Client: The target is the flagellar assembly protein FliW, with this sequence: MSISLTFAVPPFGLAAAPAFALSPVDGAEGLFTLVGDDARLFLLDAAVHLPSYAPELTDEQAAGLGLTNPADAMLLVVANPGASGTTVNLLAPIVVNARTAVGAQVILEEQDLPLRAELARV

The starting binder is: SRETIDFDLLSGEDSTAEIFKYKKGYMVAYRLDDYYVQLIAPKSYSKEQLEEYINKHIEDIKEFLNQ

In silico complex, binder last:
Amino acid sequence: MSISLTFAVPPFGLAAAPAFALSPVDGAEGLFTLVGDDARLFLLDAAVHLPSYAPELTDEQAAGLGLTNPADAMLLVVANPGASGTTVNLLAPIVVNARTAVGAQVILEEQDLPLRAELARV
Amino acid sequence: SRETIDFDLLSGEDSTAEIFKYKKGYMVAYRLDDYYVQLIAPKSYSKEQLEEYINKHIEDIKEFLNQ
């Protein structure tokens, strides 16, 4: 069930590691944990939970991920589940090249997109 | 295109959060047990508003995680 990812630049807050485990959360469609050495993040699949969220990568960001085909990109957002709901980070999604399993957390500069969103529950 | 400011700007006795300043806002990364949390706040927040936002969400997330 887990997918092993490598990160050219580790996600903010996580230490560099040779591999990160991306695991689906049972009973929560489109919710994952990304597990590093001693800490983890919650991630949401944007295609499942935020279908209108369609950021564009710069040429440099895409090249850094080896993305030659847009269909190879998996778009995840960092989620912060809370008792009253879930907030998601829209400024800095995690993009995974599904062909190579290489990921990066990218900063979306100067796009007319919200910085965050509030979701009721995941 | 972005600036990174270390946590000492939040002040406080035991700070486990890092603040990253971008042109559009702040990203706050901090650790609760074995989870990292990433909050985003608009650049228009004052230091006091940012601290209030972080503390409110820390409490809500701790309640979710049984802490």

Consultant: All structures and binding effects here are computational predictions, with no experimental measurements behind them.

Client: Should I expect Q38R to boost binding?

Consultant: No, expect a steep decline. The binder's Gln38, on its fourth strand, hydrogen-bonds to the target's Asn89, Gln105 and Phe12 backbone, rests against Val78, and bonds through its own backbone to Asn80. With arginine, the complex has no reliable predicted arrangement. A longer, charged side chain probably cannot fit a site that suits a neutral amide.

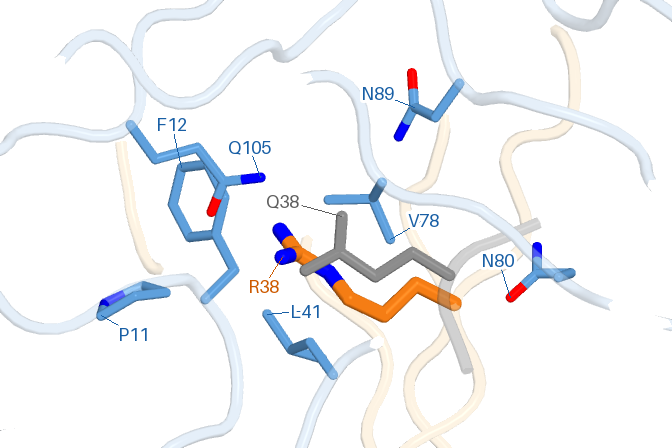
Q38R near the target's Phe12, Asn89 and Gln105, with the old side chain gray, the new one orange and target residues blue. Here and below, any dashes link polar atoms that lie close in one sampled model; the text follows the consensus of the predictions, so the two can differ.

Client: Does R2E leave binding unchanged?

Consultant: Yes, it is predicted to stay about the same. On the binder's first strand, neither Arg2 nor Glu2 makes lasting contact with FliW, which may be why reversing the charge matters so little. The starting design remains the parent sequence, the one that candidates are built on and compared with.

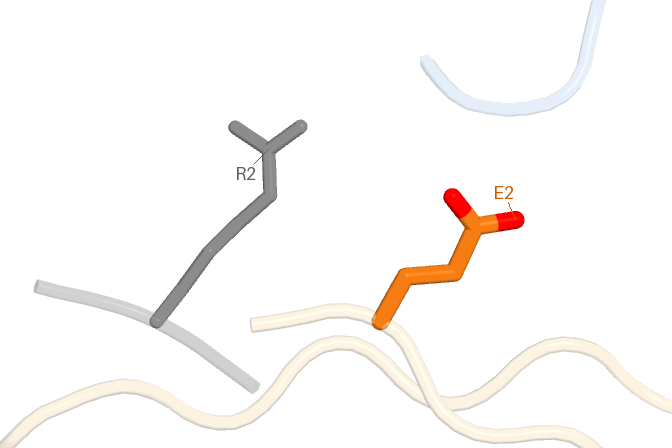
R2E, with the old binder laid onto the new pose and no target residue close enough to draw.

Client: Is the F64V candidate worth pursuing?

Consultant: Not for binding, which is predicted to be essentially unchanged. Phe64, in the binder's helix, lies against the target's Pro81 and Gly82, while valine meets Gly82 and Ala83. The smaller hydrophobic group seems to trade one contact for a comparable one.

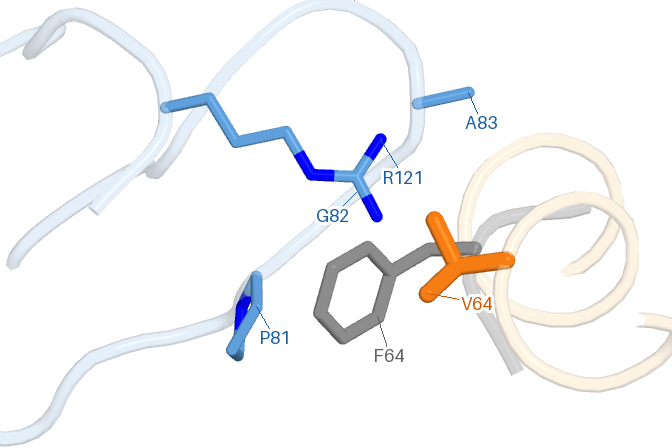
F64V beside the target's Pro81, Gly82 and Ala83.

Client: What's the verdict on R31D with H57N?

Consultant: Neutral, with predicted binding about level. On the binder's third strand, Arg31 forms a salt bridge and a backbone hydrogen bond with the target's Asp38, and aspartate loses both. In the helix, His57 only grazes the target's Thr87 and Glu118, as asparagine does Asn80. Meanwhile, the binder's Tyr36 gains a hydrogen bond to the target's Phe12 backbone, and some packing elsewhere disappears. The salt bridge looks dispensable, at least in this combination.

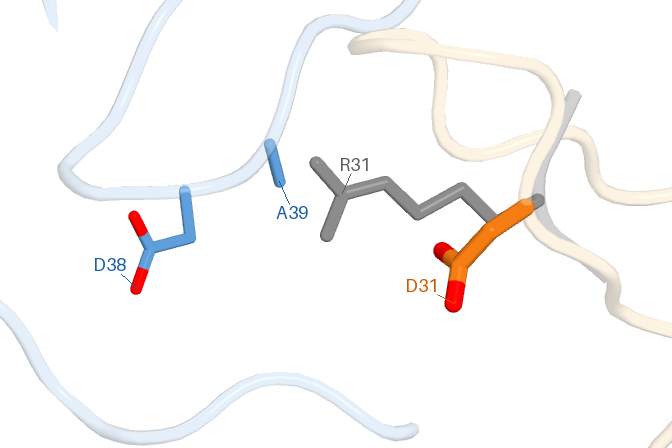
R31D near the target's Asp38 and Ala39.

Client: What's the binding outcome of Y22E with K24Y?

Consultant: No meaningful shift is predicted. Tyr22, on the binder's second strand, covers the target's Leu91 and Ile107, and glutamate keeps only Ile107. The binder's loop residue Lys24 touches the target's Leu115 and hydrogen-bonds to the Gln111 backbone. Tyrosine there instead meets Leu91, Glu109 and Glu110, bonding to the Glu110 backbone. The new ring may make up for the lost one.

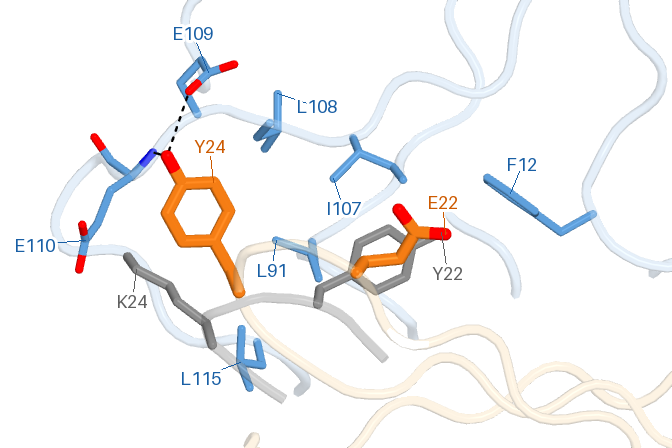
Y22E and K24Y near the target's Leu91, Ile107, Glu109 and Glu110.

Client: If K24E and A41N were adopted together, would they be worth keeping?

Consultant: No, predicted binding declines. Glu24 loses the lysine's hydrogen bond and only brushes the target's Leu115. On the binder's fourth strand, Ala41 just reaches the target's Leu115 and Arg116, whereas asparagine makes no lasting contact. The binder's Tyr45 also loses its hydrogen bond to Arg116. A negative charge may be unwelcome beside the target's acidic loop around Glu110, but either mutation could be responsible.

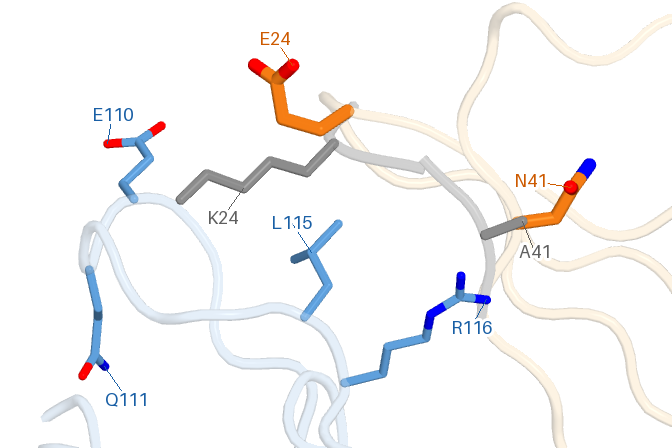
K24E and A41N with the target's Glu110, Gln111, Leu115 and Arg116.

Client: Should I expect F64Y to boost binding?

Consultant: Yes, a boost is likely, and this candidate becomes the parent sequence. Tyrosine keeps the ring against the target's Pro81 and Gly82, and the binder's neighbouring Leu65 now meets the target's Phe42. The added hydroxyl may help seat the end of the helix. Since valine is tolerated too, the ring itself does not appear essential.

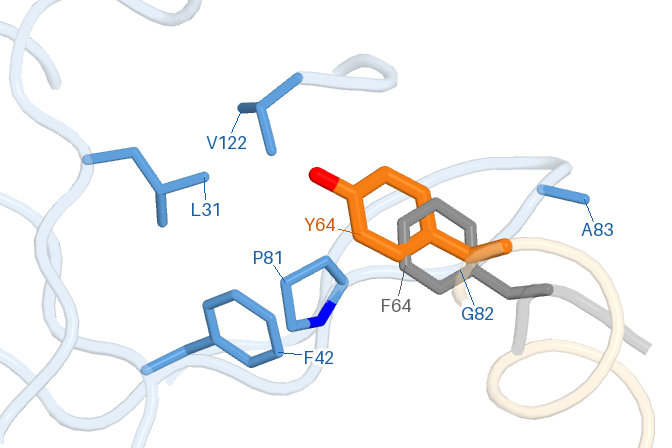
F64Y among the target's Phe42, Pro81, Gly82 and Val122.

Client: Does K24D with Q38R leave binding unchanged?

Consultant: No, predicted binding drops sharply, and the binder has no dependable placement. In the parent sequence, Lys24 bonds to the backbone of the target's Gln111 and Leu113, and Gln38 holds its polar network. Q38R is similarly damaging alone, so it could account for the whole loss, leaving the effect of Asp24 unknown.

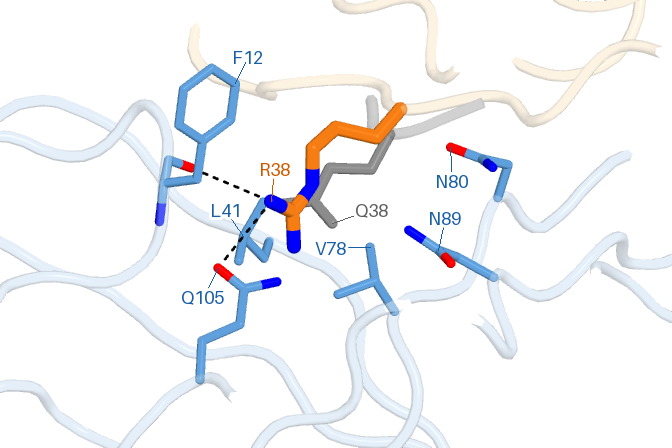
Q38R with the target's Phe12, Val78, Asn80, Asn89 and Gln105.

Client: Is the A29T candidate worth pursuing?

Consultant: Not for binding on this prediction, which barely moves. Ala29, on the binder's third strand, has no persistent contact, while the larger threonine reaches the target's Phe12. That extra touch is apparently too little here, and the parent sequence keeps alanine.

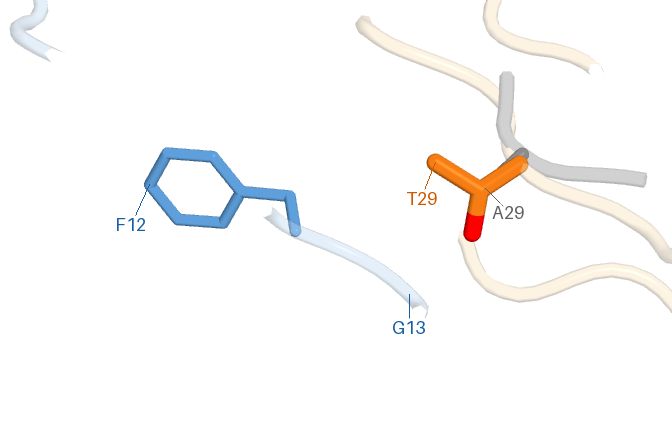
A29T beside the target's Phe12 and Gly13.

Client: What's the verdict on Y53H?

Consultant: Unfavourable, with weaker predicted binding. Tyr53, in the binder's helix, both lies against the target's Arg116 and hydrogen-bonds to it. Histidine does neither, and the backbone of the binder's Ile40 also loses its bond to Arg116. The shorter side chain probably cannot hold that arginine in place.

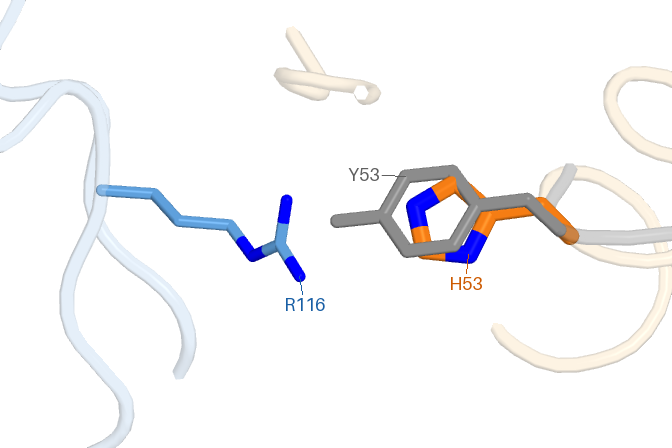
Y53H and the target's Arg116.

Client: What's the binding outcome of Y35V?

Consultant: A predicted improvement, so Val35 joins the parent sequence. On the binder's fourth strand, tyrosine and valine both sit against the target's Arg40 and Phe42, so the contacts don't explain the gain. One possibility is that valine, which favours strands, steadies the stretch where the binder's Asp34 and Tyr36 pair with the Arg40 backbone.

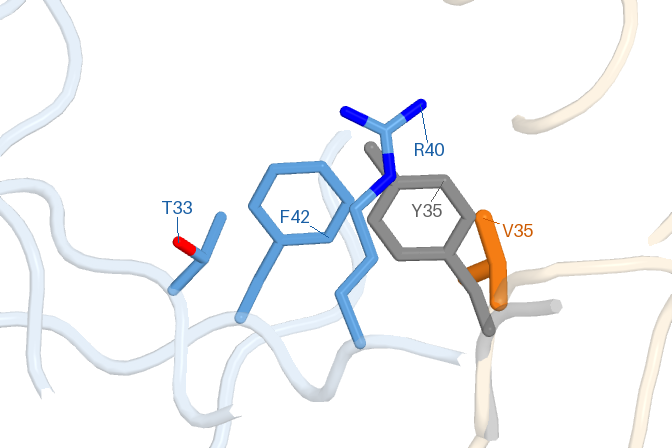
Y35V next to the target's Arg40 and Phe42.

Client: If L65W and Q67E were adopted together, would they be worth keeping?

Consultant: No, binding is expected to fall. In the binder's helix, Trp65 lies against the target's Phe42, which leucine only skims in this parent. At the binder's tail, Glu67 turns glutamine's hydrogen bond with the target's Arg121 into a salt bridge. Both look attractive locally, but the binder's Arg31 and Tyr36 lose their polar links to the target's Asp37. The pair may shift the binder unhelpfully, though neither mutation can be singled out.

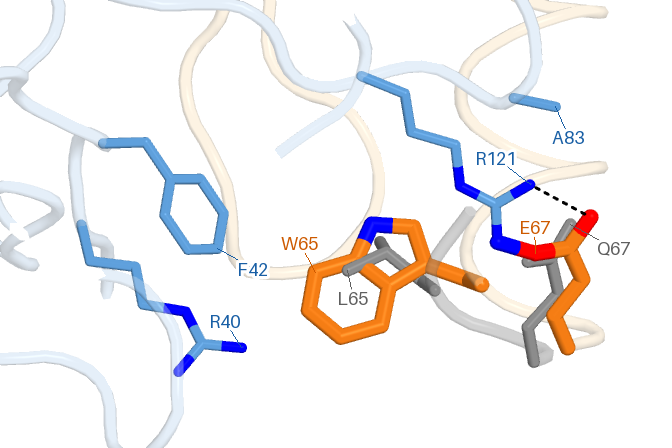
L65W and Q67E near the target's Phe42 and Arg121.

Client: Should I expect H57S to boost binding?

Consultant: No, expect no real change. The binder's His57 now rests against the target's Thr87, and the smaller serine loses that contact. Elsewhere, the binder gains contacts with the target's Phe12 and gives some up at Leu113 and Leu115. These shifts may cancel out, and the parent sequence keeps histidine.

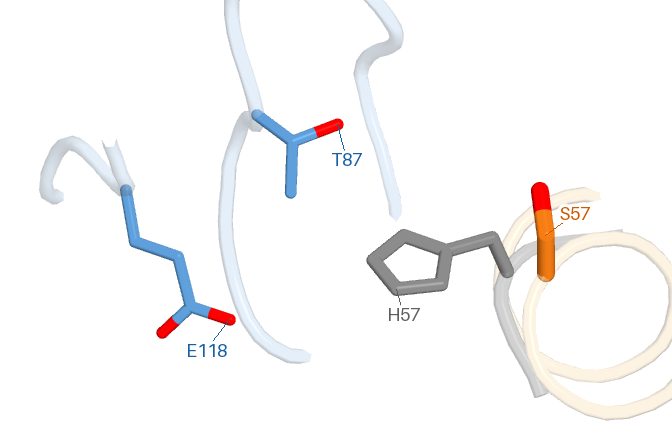
H57S near the target's Thr87 and Glu118.

Client: Does I40A leave binding unchanged?

Consultant: No, predicted binding goes up, and the mutation is carried forward. Ile40, on the binder's fourth strand, contacts the target's Asn89, Leu91 and Leu115. Alanine keeps only Leu115, along with the backbone bond to Arg116. However, the binder's Met27 now reaches the target's Ala92, Pro42 meets Arg116, and His57 hydrogen-bonds to Thr87. Removing bulk may let the surrounding surfaces settle closer.

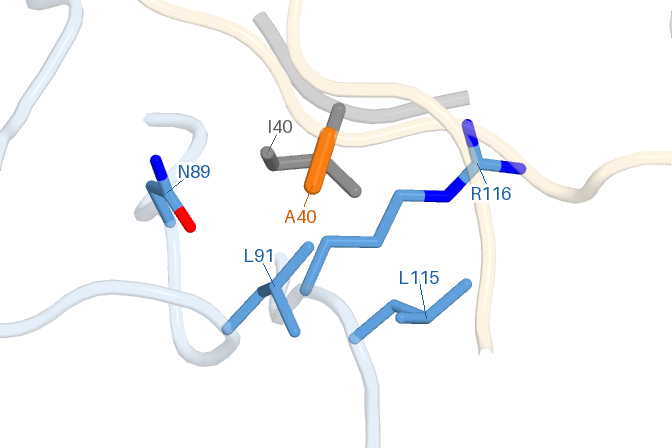
I40A with the target's Asn89, Leu91, Leu115 and Arg116.

Client: Is the Y53F candidate worth pursuing?

Consultant: No, it is predicted to bind worse. Phenylalanine keeps a ring against the target's Arg116 but lacks the hydroxyl that bonds to it, and the binder's Pro42 loses touch with that arginine too. Histidine also loses the hydrogen bond, so both results suggest that the reach of tyrosine's hydroxyl matters.

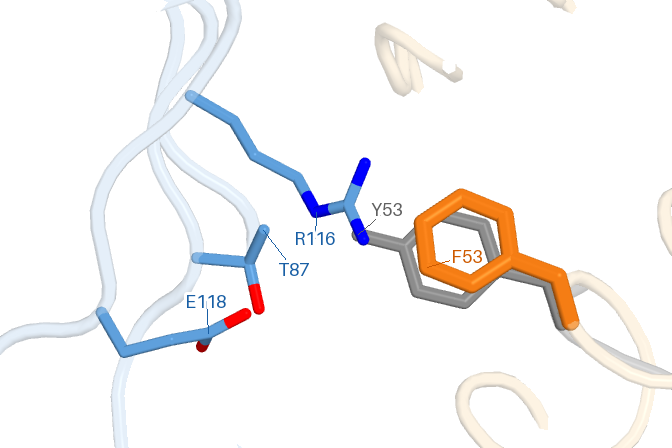
Y53F near the target's Thr87, Arg116 and Glu118.

Client: What's the verdict on M27F?

Consultant: Unfavourable, as predicted binding weakens. Met27, on the binder's third strand, nestles against the target's Phe12 and Ala92. Phenylalanine keeps both and adds Asn89, but the binder's Gln38 loses its hydrogen bond to that same asparagine. The rigid ring probably crowds the polar network next door.

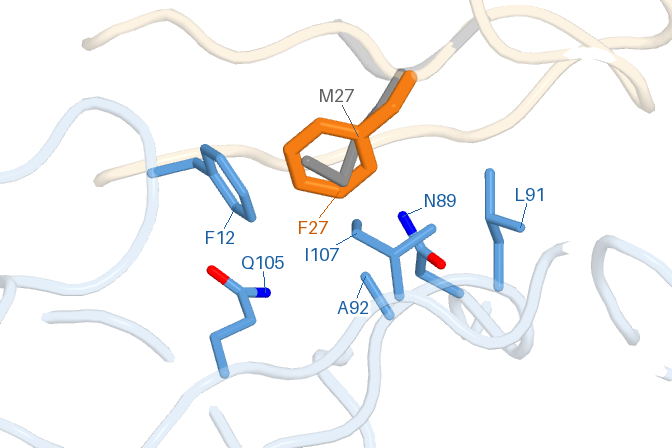
M27F among the target's Phe12, Asn89, Ala92 and Gln105.

Client: What's the binding outcome of M27L with A29T?

Consultant: An improvement is predicted, and both enter the parent sequence. Leu27 keeps methionine's contacts with the target's Phe12 and Ala92, and Gln38 retains its bond to Asn89. Thr29 sits against the target's Phe12 and Gly13, which alanine hardly reaches, and the binder's Pro42 gains contact with Leu115. Together they may fit around Phe12 more snugly. A29T alone is neutral in an earlier parent, but without a candidate carrying only M27L, the credit stays with the pair.

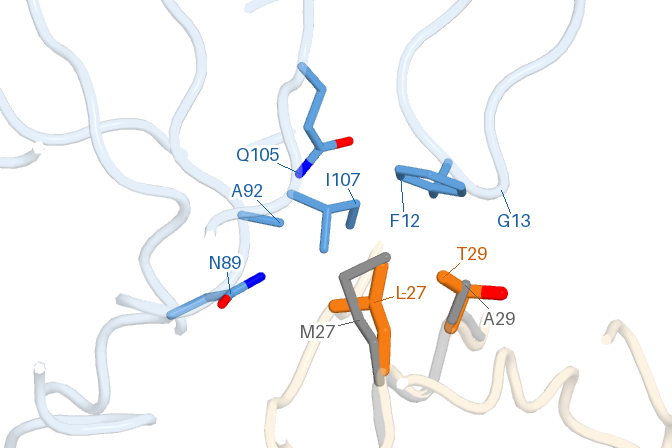
M27L and A29T around the target's Phe12, Gly13 and Ala92.

Client: Which design is best overall?

Consultant: The one carrying M27L, A29T, Y35V, I40A and F64Y, which is predicted to bind far better than the starting design: SRETIDFDLLSGEDSTAEIFKYKKGYLVTYRLDDVYVQLAAPKSYSKEQLEEYINKHIEDIKEYLNQ

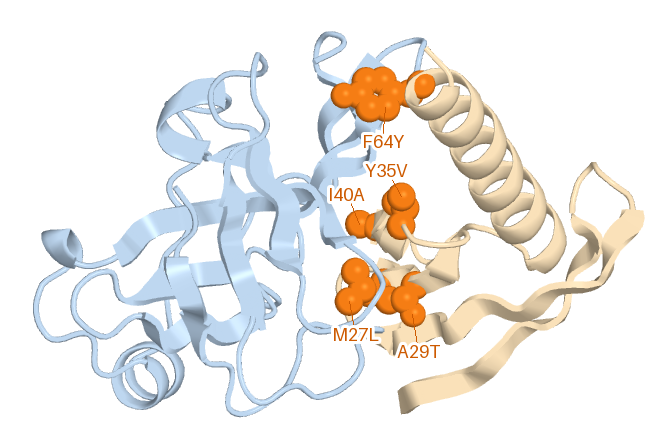
The whole final complex, with the target pale blue, the binder pale orange and side chains that differ from the start as orange spheres.

Client: So what does FliW want from a binder?

Consultant: The predictions favour an interface built around the binder's fourth strand, with backbone pairing to the target's Arg40 and a neutral Gln38 linking Phe12, Asn89 and Gln105. Compact side chains suit that strand at Val35 and Ala40, and the moderately sized Leu27 and Thr29 together suit the target's Phe12.

In the binder's helix, they favour Tyr53 for bonding to the target's Arg116, and Tyr64, which covers Pro81 and Gly82 and, in the final model, bonds to the Val122 backbone. The binder's Asp60 also bonds to the target's Ala83 and Ser84, though no candidate tests it. Binder positions 2 and 57 appear tolerant.

They argue most strongly against arginine at binder position 38, and also against phenylalanine at 27, histidine or phenylalanine at 53, and the pairs K24E with A41N and L65W with Q67E. Added bulk or a new salt bridge is no guarantee of better predicted binding, so prefer side chains that preserve the hydrogen bonds of Gln38 and Tyr53.